# Fitting a nanobody to a Clostridium GntR family regulator

This site on a Clostridium GntR family transcriptional regulator is largely hydrophobic, with charged and polar groups mixed in. A binder has to cover greasy side chains on helices and loops without stranding a polar group away from water. Every structure and binding outcome here comes from a model's prediction, and none has been measured.

The target, possibly one domain of the full protein: MLRVDPRSSTPIYKQIEFRIKELILKGALKSGEKLPSVREMAVLLTINPNTISKAYGNLEREGIIETLRGKGTFITANYKGSVDEKKMEYIREVLKTIILEASYSGIDKEEFINIVKQIFSEIRSEKV

The starting nanobody: EVQLVESGGGLVQAGGSLRLSCVASGILVSLNIMAWYRQPPGNERDWVATINGDKLLYADSVKGRFTVSRDNAKNTLYLQMNSLEPEDTATYYCWDVSNWIWGQGTLVTVSS

Folding the sequences together gives this model.
């Protein structure tokens, strides 16, 4: 769901990045689909255009979107590239941090795995 | 399944009024960012209005003439269009921005 929470500890631009990735993974945003411009998205979300520009810039650096001069901004045809070694290491380090926090909160291995399964289901469940 | 169904389009003379409705199912219009877009013949879709919580925003071309609202009990988004001009002729779409789901559209024709 493309929505931002200004009360969250997560910066608004990161929330936007995450929600766009989520929509792509769900199949709601398709490869090659045109995104609203920075100005248009700012109007839609009622957010400062500079915040949208930062989110779009980060997504473009990751290769998730691309801007074609004179044509607009689009979801790249290969939005899910191969996982390189640096990306895998980043994923592993973030996951270790989450597992440690979960363990300190009393969440055991089986509970954690069930949470992961539920999250995958939530991301995939709303194909239209 | 999420569905958006627009209605209320038709033929109207310049200076007239129309009220468009967008009935939602599978979502709550009160919880989502909702927008109206329009597509004039032979052109791309253009933004018309947004409702995001209590915030209402309008394109400059419709400001003062169009009003977006909702009825949460009926799960319905509205677009009240007053002082219509031939340039307002378009297919009007309801968009659930939060879920990235479009309605099928309703045609508005404004004759001079």
């Amino acid at each position: 769901m493309l929505r931002v929470d200004p009360r969250s500890s997560t910066p608004i631009y990161k929330q936007i990045e995450f929600r766009i990735k989520e929509l792509i993974l769900k199949g709601a945003l398709k490869s090659g689909e045109k995104l609203p411009s920075v100005r248009e998205m700012a109007v839609l979300l009622t957010i400062n255009p500079n915040t949208i520009s930062k989110a779009y810039g980060n997504l473009e650096r990751e290769g998730i979107i691309e801007t074609l001069r004179g044509k607009g901004t689009f979801i790249t045809a290969n939005y899910k590239g191969s996982v390189d070694e640096k990306k895998m290491e980043y994923i592993r380090e973030v996951l270790k941090t989450i597992i440690l926090e979960a363990s300190y909160s009393g969440i055991d291995k089986e509970e954690f795995i069930n949470i992961v399964k539920q999250i995958f289901s939530e991301i995939r469940s709303e194909k239209v | 399944e999420v569905q958006l169904v627009e209605s209320g389009g038709g033929l109207v003379q310049a200076g007239g009024s129309l009220r468009l409705s967008c009935v939602a199912s599978g979502i709550l219009v009160s919880l989502n960012i909702m927008a109206w877009y329009r597509q004039p013949p032979g052109n791309e879709r253009d933004w018309v209005a947004t409702i995001n919580g209590d915030k209402l925003l309008y394109a400059d071309s419709v400001k003062g003439r169009f009003t977006v609202s909702r009825d949460n009990a009926k799960n319905t988004l509205y677009l009240q269009m007053n002082s219509l001009e031939p340039e307002d002729t378009a297919t009007y779409y309801c968009w659930d921005v939060s879920n990235w789901i479009w309605g099928q559209g309703t045609l508005v024709t404004v004759s001079s």

Numbering runs sequentially along each chain, with no antibody scheme.

In the starting model, the binder's CDR3 sets Trp100 among the target's Leu2, Leu23, Ala28, Leu29, Leu35, Pro36 and Met41. The binder's Ile33, Trp47, Thr50, Leu57, Trp95 and Val97 cover the target's helical stretch from Val43 to Leu45, and framework Glu44 forms a salt bridge with target Lys34. Each trial edits the working design, meaning the best one so far. Edited residues always belong to the binder.

## Trial 1: Asn52→Lys and Lys55→Arg

Predicted affinity decreases with these CDR2 edits. Asn52 hydrogen-bonds to target Thr46 and Lys55 rests against it, whereas the variant cannot be placed reliably. A long cation may be a poor substitute for the short amide, but either edit could be responsible.

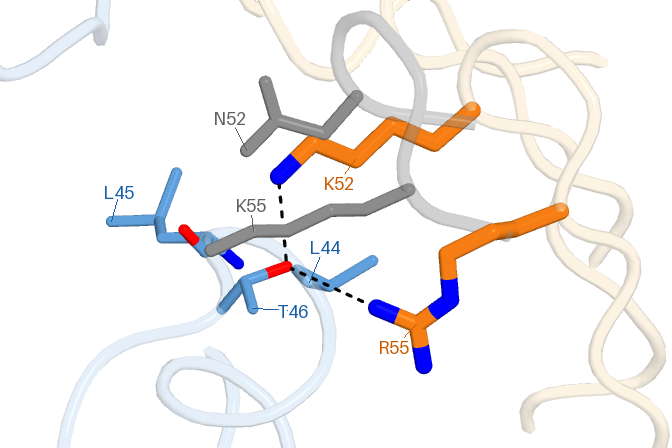
Asn52→Lys and Lys55→Arg near Leu44, Leu45 and Thr46, with old side chains gray, new ones orange and target residues blue. Each close-up shows one of several predicted models, with close polar atoms joined by dashes; the text counts only contacts that most of the models share.

## Trial 2: Ile33→Asp and Ser98→Gly

This pair decreases predicted affinity sharply. Ile33 in CDR1 lies against target Leu45, while Ser98 in CDR3 touches target Met1 and makes a backbone-to-backbone hydrogen bond with Leu2. No dependable binding arrangement remains. A carboxylate beside leucine and a floppier CDR3 are both plausible costs.

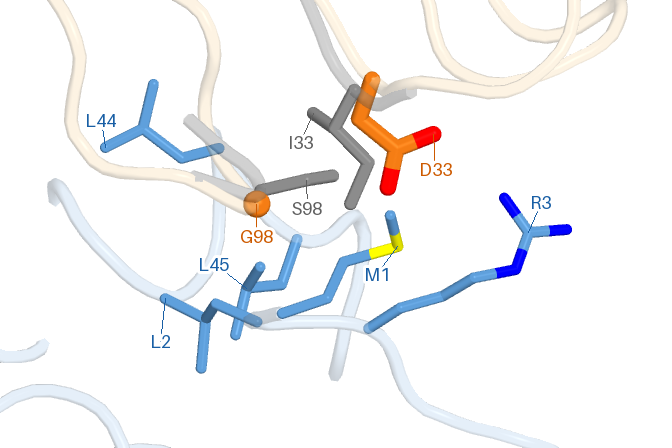
Ile33→Asp and Ser98→Gly, overlaid on the earlier pose, near target Met1, Leu2, Arg3, Leu44 and Leu45.

## Trial 3: Val97→Lys

The result is a large decrease in predicted affinity. Val97 in CDR3 makes a hydrophobic contact with target Leu44, and with lysine the model finds no convincing fit. Burying a charge there probably costs more in lost hydration than the interface can repay.

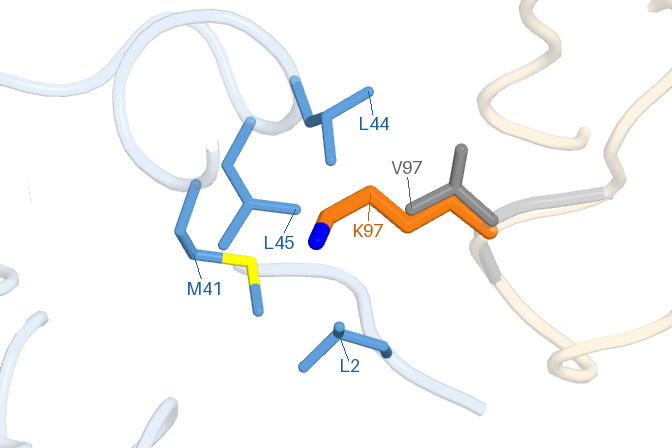
Val97→Lys, overlaid on the earlier pose, with target Leu2, Met41, Leu44 and Leu45.

## Trial 4: Asn99→Trp

With tryptophan at this CDR3 position, predicted affinity decreases. Asn99 only grazes the target's Met1, Leu23 and Ala28, which might suggest space to fill. Yet the variant's placement is uncertain, so an indole may be too much bulk.

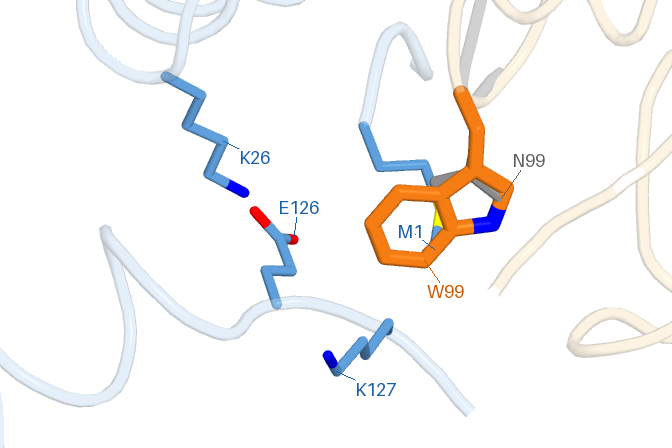
Asn99→Trp with target Met1, Lys26, Glu126 and Lys127.

## Trial 5: Asn52→Ile and Ser98→Val

Together these edits decrease predicted affinity steeply, and the complex loses its defined arrangement. Isoleucine cannot make Asn52's hydrogen bond to target Thr46, and branched valine may crowd the backbone pairing between position 98 and target Leu2. Their shares of the loss are unknown.

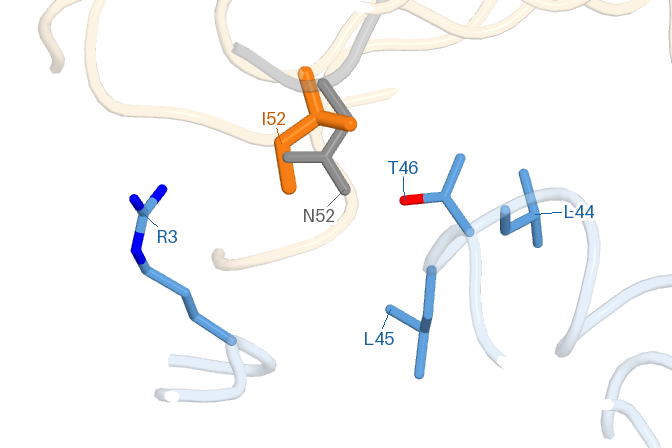
Asn52→Ile, overlaid on the earlier pose, beside target Arg3, Leu44, Leu45 and Thr46.

## Trial 6: Lys55→Leu

Predicted affinity decreases. Lys55 leans on target Thr46, and the leucine variant has no trustworthy pose. Thr46 carries a hydroxyl as well as a methyl, so it may prefer a neighbour with some polar character.

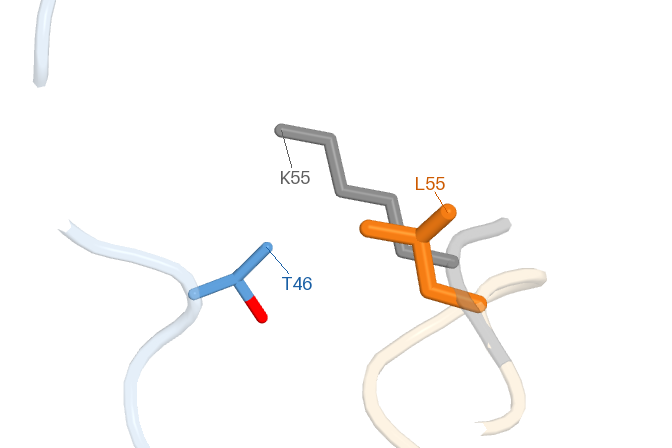
Lys55→Leu next to target Thr46.

## Trial 7: Trp100→Phe

Although the residue stays aromatic, predicted affinity decreases greatly. Trp100 nestles in the hydrophobic cluster that includes the target's Leu2, Leu23, Leu35 and Met41, and also hydrogen-bonds to Glu33. Phenylalanine is smaller and lacks the indole NH, which could explain why the model no longer settles on a complex.

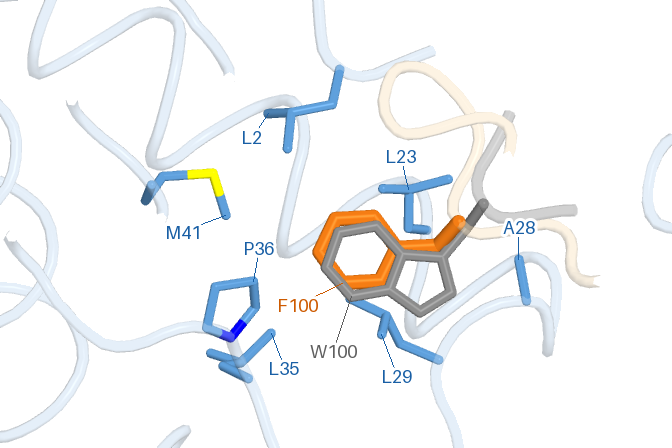
Trp100→Phe among target Leu2, Leu23, Ala28, Leu29, Leu35, Pro36 and Met41.

## Trial 8: Asn99→Val

Predicted affinity increases, and Val99 joins the working design. Where asparagine makes only glancing contacts, valine sits firmly against target Met1. A compact nonpolar group seems to suit the methionine without the bulk of tryptophan.

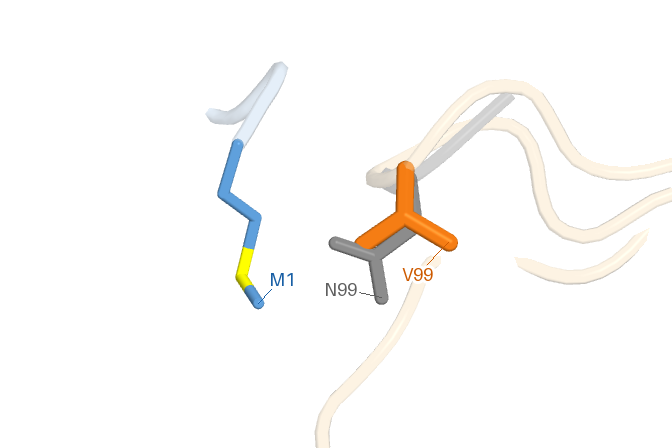
Asn99→Val beside target Met1.

## Trial 9: Ile101→Met

Here predicted affinity decreases. Neither isoleucine nor methionine keeps a consistent contact with the target from this CDR3 position, so the contacts do not explain the loss.

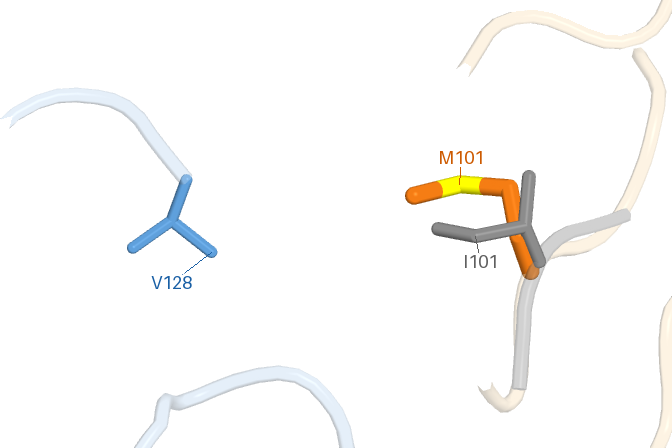
Ile101→Met with target Val128.

## Trial 10: Val99→Gly

A large decrease in predicted affinity follows. Glycine removes the side chain that meets target Met1, and the binder's position becomes uncertain. Added flexibility right beside Trp100 may compound the lost contact.

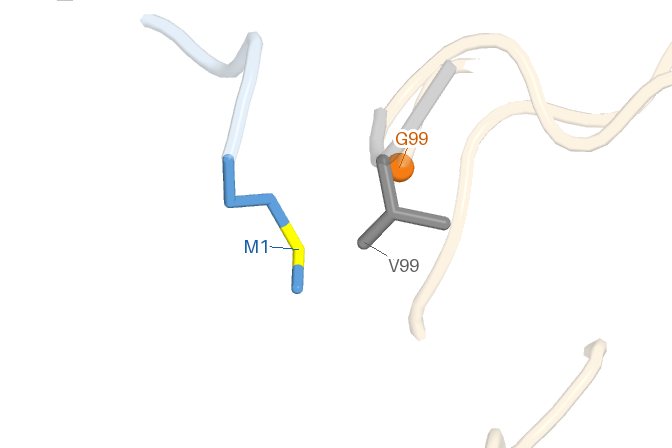
Val99→Gly near target Met1.

## Trial 11: Ser98→Ala

Removing this hydroxyl decreases predicted affinity severely. Ser98 touches target Met1 and pairs with the Leu2 backbone. Alanine could in principle do both, yet it yields no reliable complex. The hydroxyl may help shape CDR3, though the contacts do not show this.

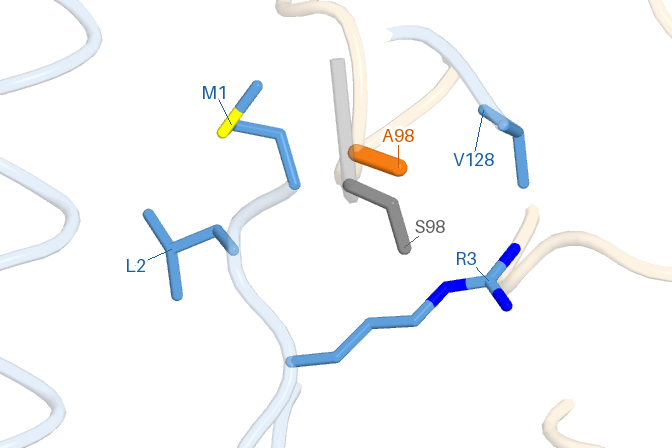
Ser98→Ala with target Met1, Leu2, Arg3 and Val128.

## Trial 12: Asn52→Asp

Predicted affinity decreases by a wide margin. In the working design, Asn52 hydrogen-bonds to target Thr46 and to the backbone of Leu45; with aspartate, the binder finds no definite seat. Aspartate has nearly the same shape but adds a charge and loses the amide's hydrogen-bond donor. A need for a short, neutral amide would also fit the lysine and isoleucine variants.

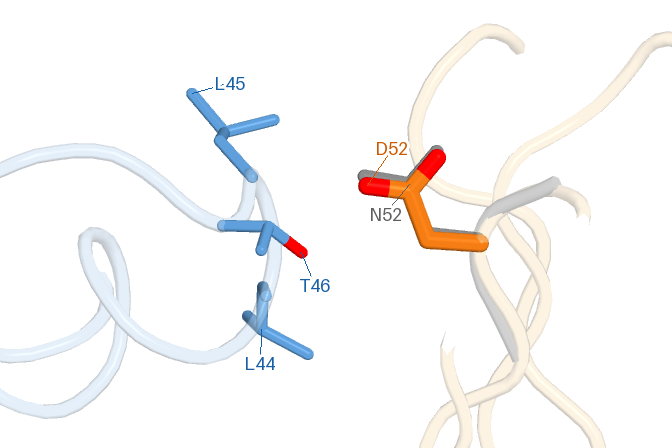
Asn52→Asp, overlaid on the earlier pose, near target Leu44, Leu45 and Thr46.

## Trial 13: Ser98→Phe

This edit brings a steep decrease in predicted affinity. Serine's contacts with target Met1 and Leu2 give way to an unresolved complex. The ring may obstruct the close approach of the backbones, but size cannot be the whole story given alanine's result. The position appears to need something both small and polar.

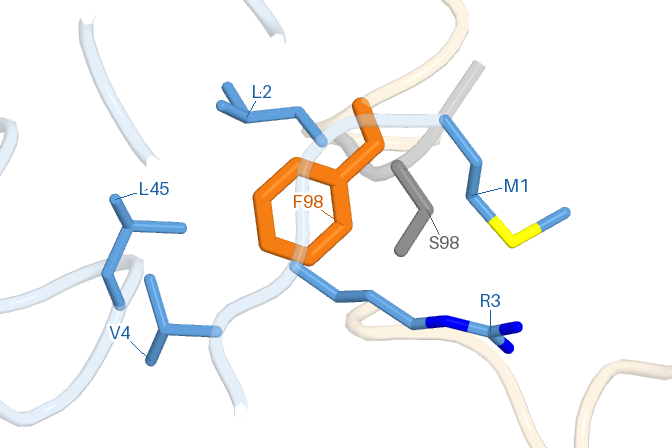
Ser98→Phe, overlaid on the earlier pose, with target Met1, Leu2, Arg3, Val4 and Leu45.

## Trial 14: Val97→His and Ile101→Leu

Predicted affinity decreases heavily, and the model cannot position the variant with confidence. Histidine puts a larger, polar ring where Val97 meets target Leu44, a mismatch that would echo lysine's. Ile101 has no lasting target contact, but it is sensitive to methionine, so leucine may contribute too.

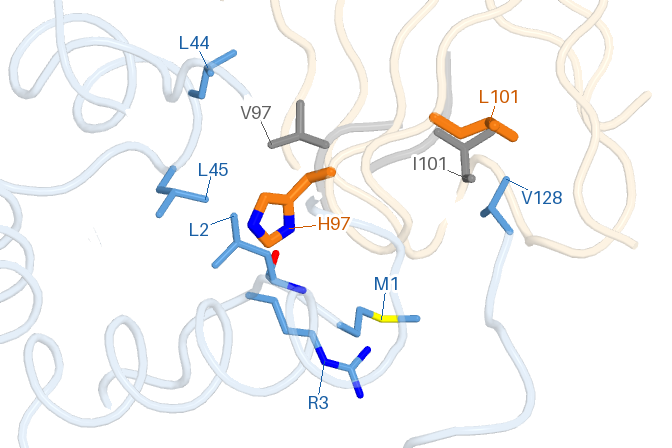
Val97→His and Ile101→Leu, overlaid on the earlier pose, with target Met1, Leu2, Arg3, Leu44, Leu45 and Val128.

## Trial 15: Ile33→Asn

The decrease in predicted affinity is large. An amide replaces the hydrocarbon covering target Leu45, and no credible pose emerges. Since asparagine is neutral, losing the hydrophobic contact seems costly even without the charge of the earlier aspartate.

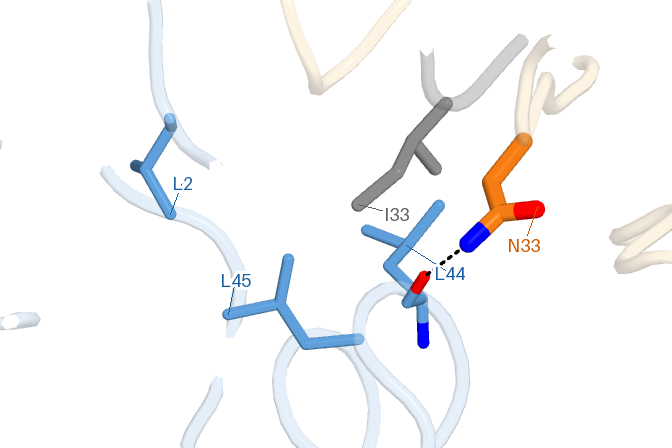
Ile33→Asn near target Leu2, Leu44 and Leu45.

## Trial 16: Leu57→His

This CDR2 edit increases predicted affinity, so the working design now carries His57 along with Val99. Both leucine and histidine lie against target Val43, leaving the gain unexplained by any new partner. Perhaps the flat ring covers the valine while its nitrogens stay in contact with water.

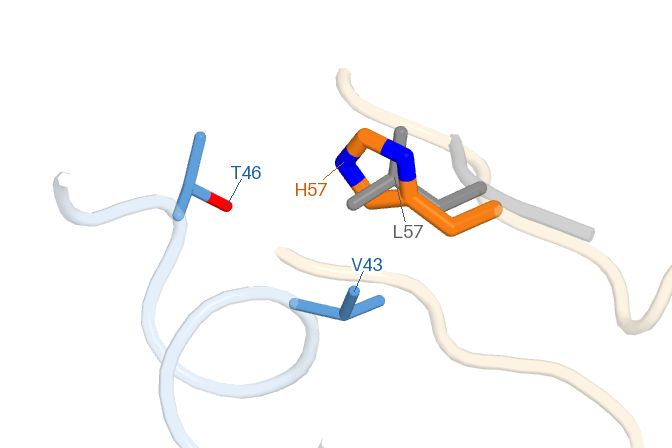
Leu57→His with target Val43 and Thr46.

## Trial 17: Thr50→Ser and Lys55→Tyr

Predicted affinity increases, and both CDR2 edits are kept. Thr50 presses against target Leu44, whereas the smaller serine only brushes Val43 and Leu44. Meanwhile Lys55, by now just skimming target Thr46, becomes a tyrosine that rests squarely on it. Tyrosine offers a broad face and a polar tip that leucine lacks, but neither edit is tested alone, so the credit belongs to the pair.

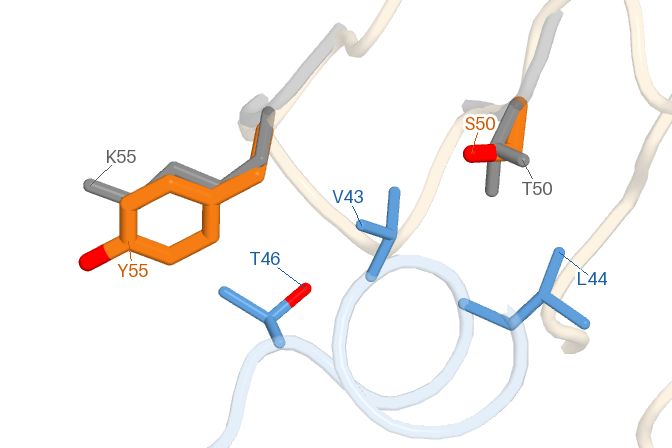
Thr50→Ser and Lys55→Tyr beside target Val43, Leu44 and Thr46.

## Trial 18: Ala35→Lys

Predicted affinity decreases drastically. Ala35 in CDR1 makes only faint contact with target Leu44, and the lysine variant has no well-defined fit. The light contact probably reflects a tight, nonpolar space that cannot take a long, charged side chain.

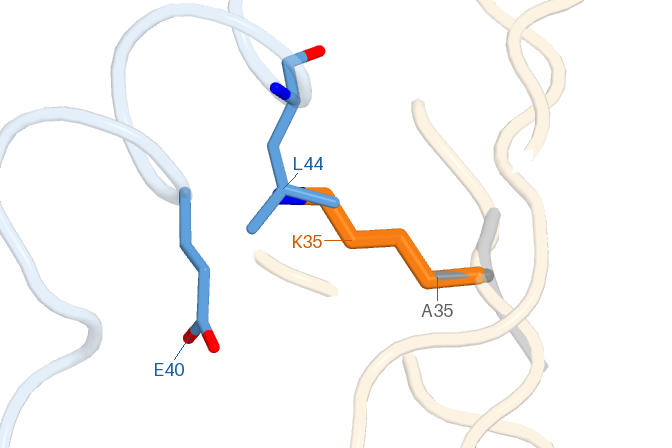
Ala35→Lys, overlaid on the earlier pose, near target Glu40 and Leu44.

## The design with Thr50→Ser, Lys55→Tyr, Leu57→His and Asn99→Val

The best design overall comes from trial 17. Its predicted affinity is far above that of the starting nanobody, although confidence in the modelled interface is only moderate.

Its sequence: EVQLVESGGGLVQAGGSLRLSCVASGILVSLNIMAWYRQPPGNERDWVASINGDYLHYADSVKGRFTVSRDNAKNTLYLQMNSLEPEDTATYYCWDVSVWIWGQGTLVTVSS

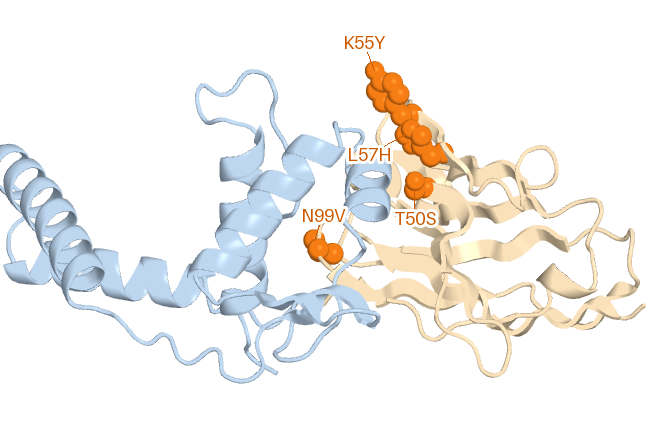
The whole final complex, with the target pale blue, the binder pale orange and side chains that differ from the start as orange spheres.

## What this target wants from a binder

The predictions favor a CDR3 built around Trp100, which fills the target's hydrophobic cluster and hydrogen-bonds to Glu33. Beside it, they favor serine at binder position 98, where the backbone pairs with target Leu2, and a compact hydrophobe such as valine at 99. Isoleucine is preferred at 101 for reasons the contacts leave open.

Over the target's Leu44 and Leu45, the model prefers small or branched nonpolar side chains: the binder's Ile33, Ala35 and Val97. Around the target's Val43 and Thr46, it favors Asn52 for hydrogen bonding and the polar rings of His57 and Tyr55, the latter tested only with Ser50. The binder's Trp47, Trp95 and Glu44 also carry the modelled interface, against target Glu40 and Val43, Pro36 and Leu44, and Lys34 respectively, but no trial tests them.

The predictions argue against charged or polar groups facing those target leucines, and against either glycine or a bulky ring at binder position 99. They also warn against assuming a similar side chain is safe, since Trp100→Phe, Ser98→Ala and Asn52→Asp each cause a large decrease in predicted affinity.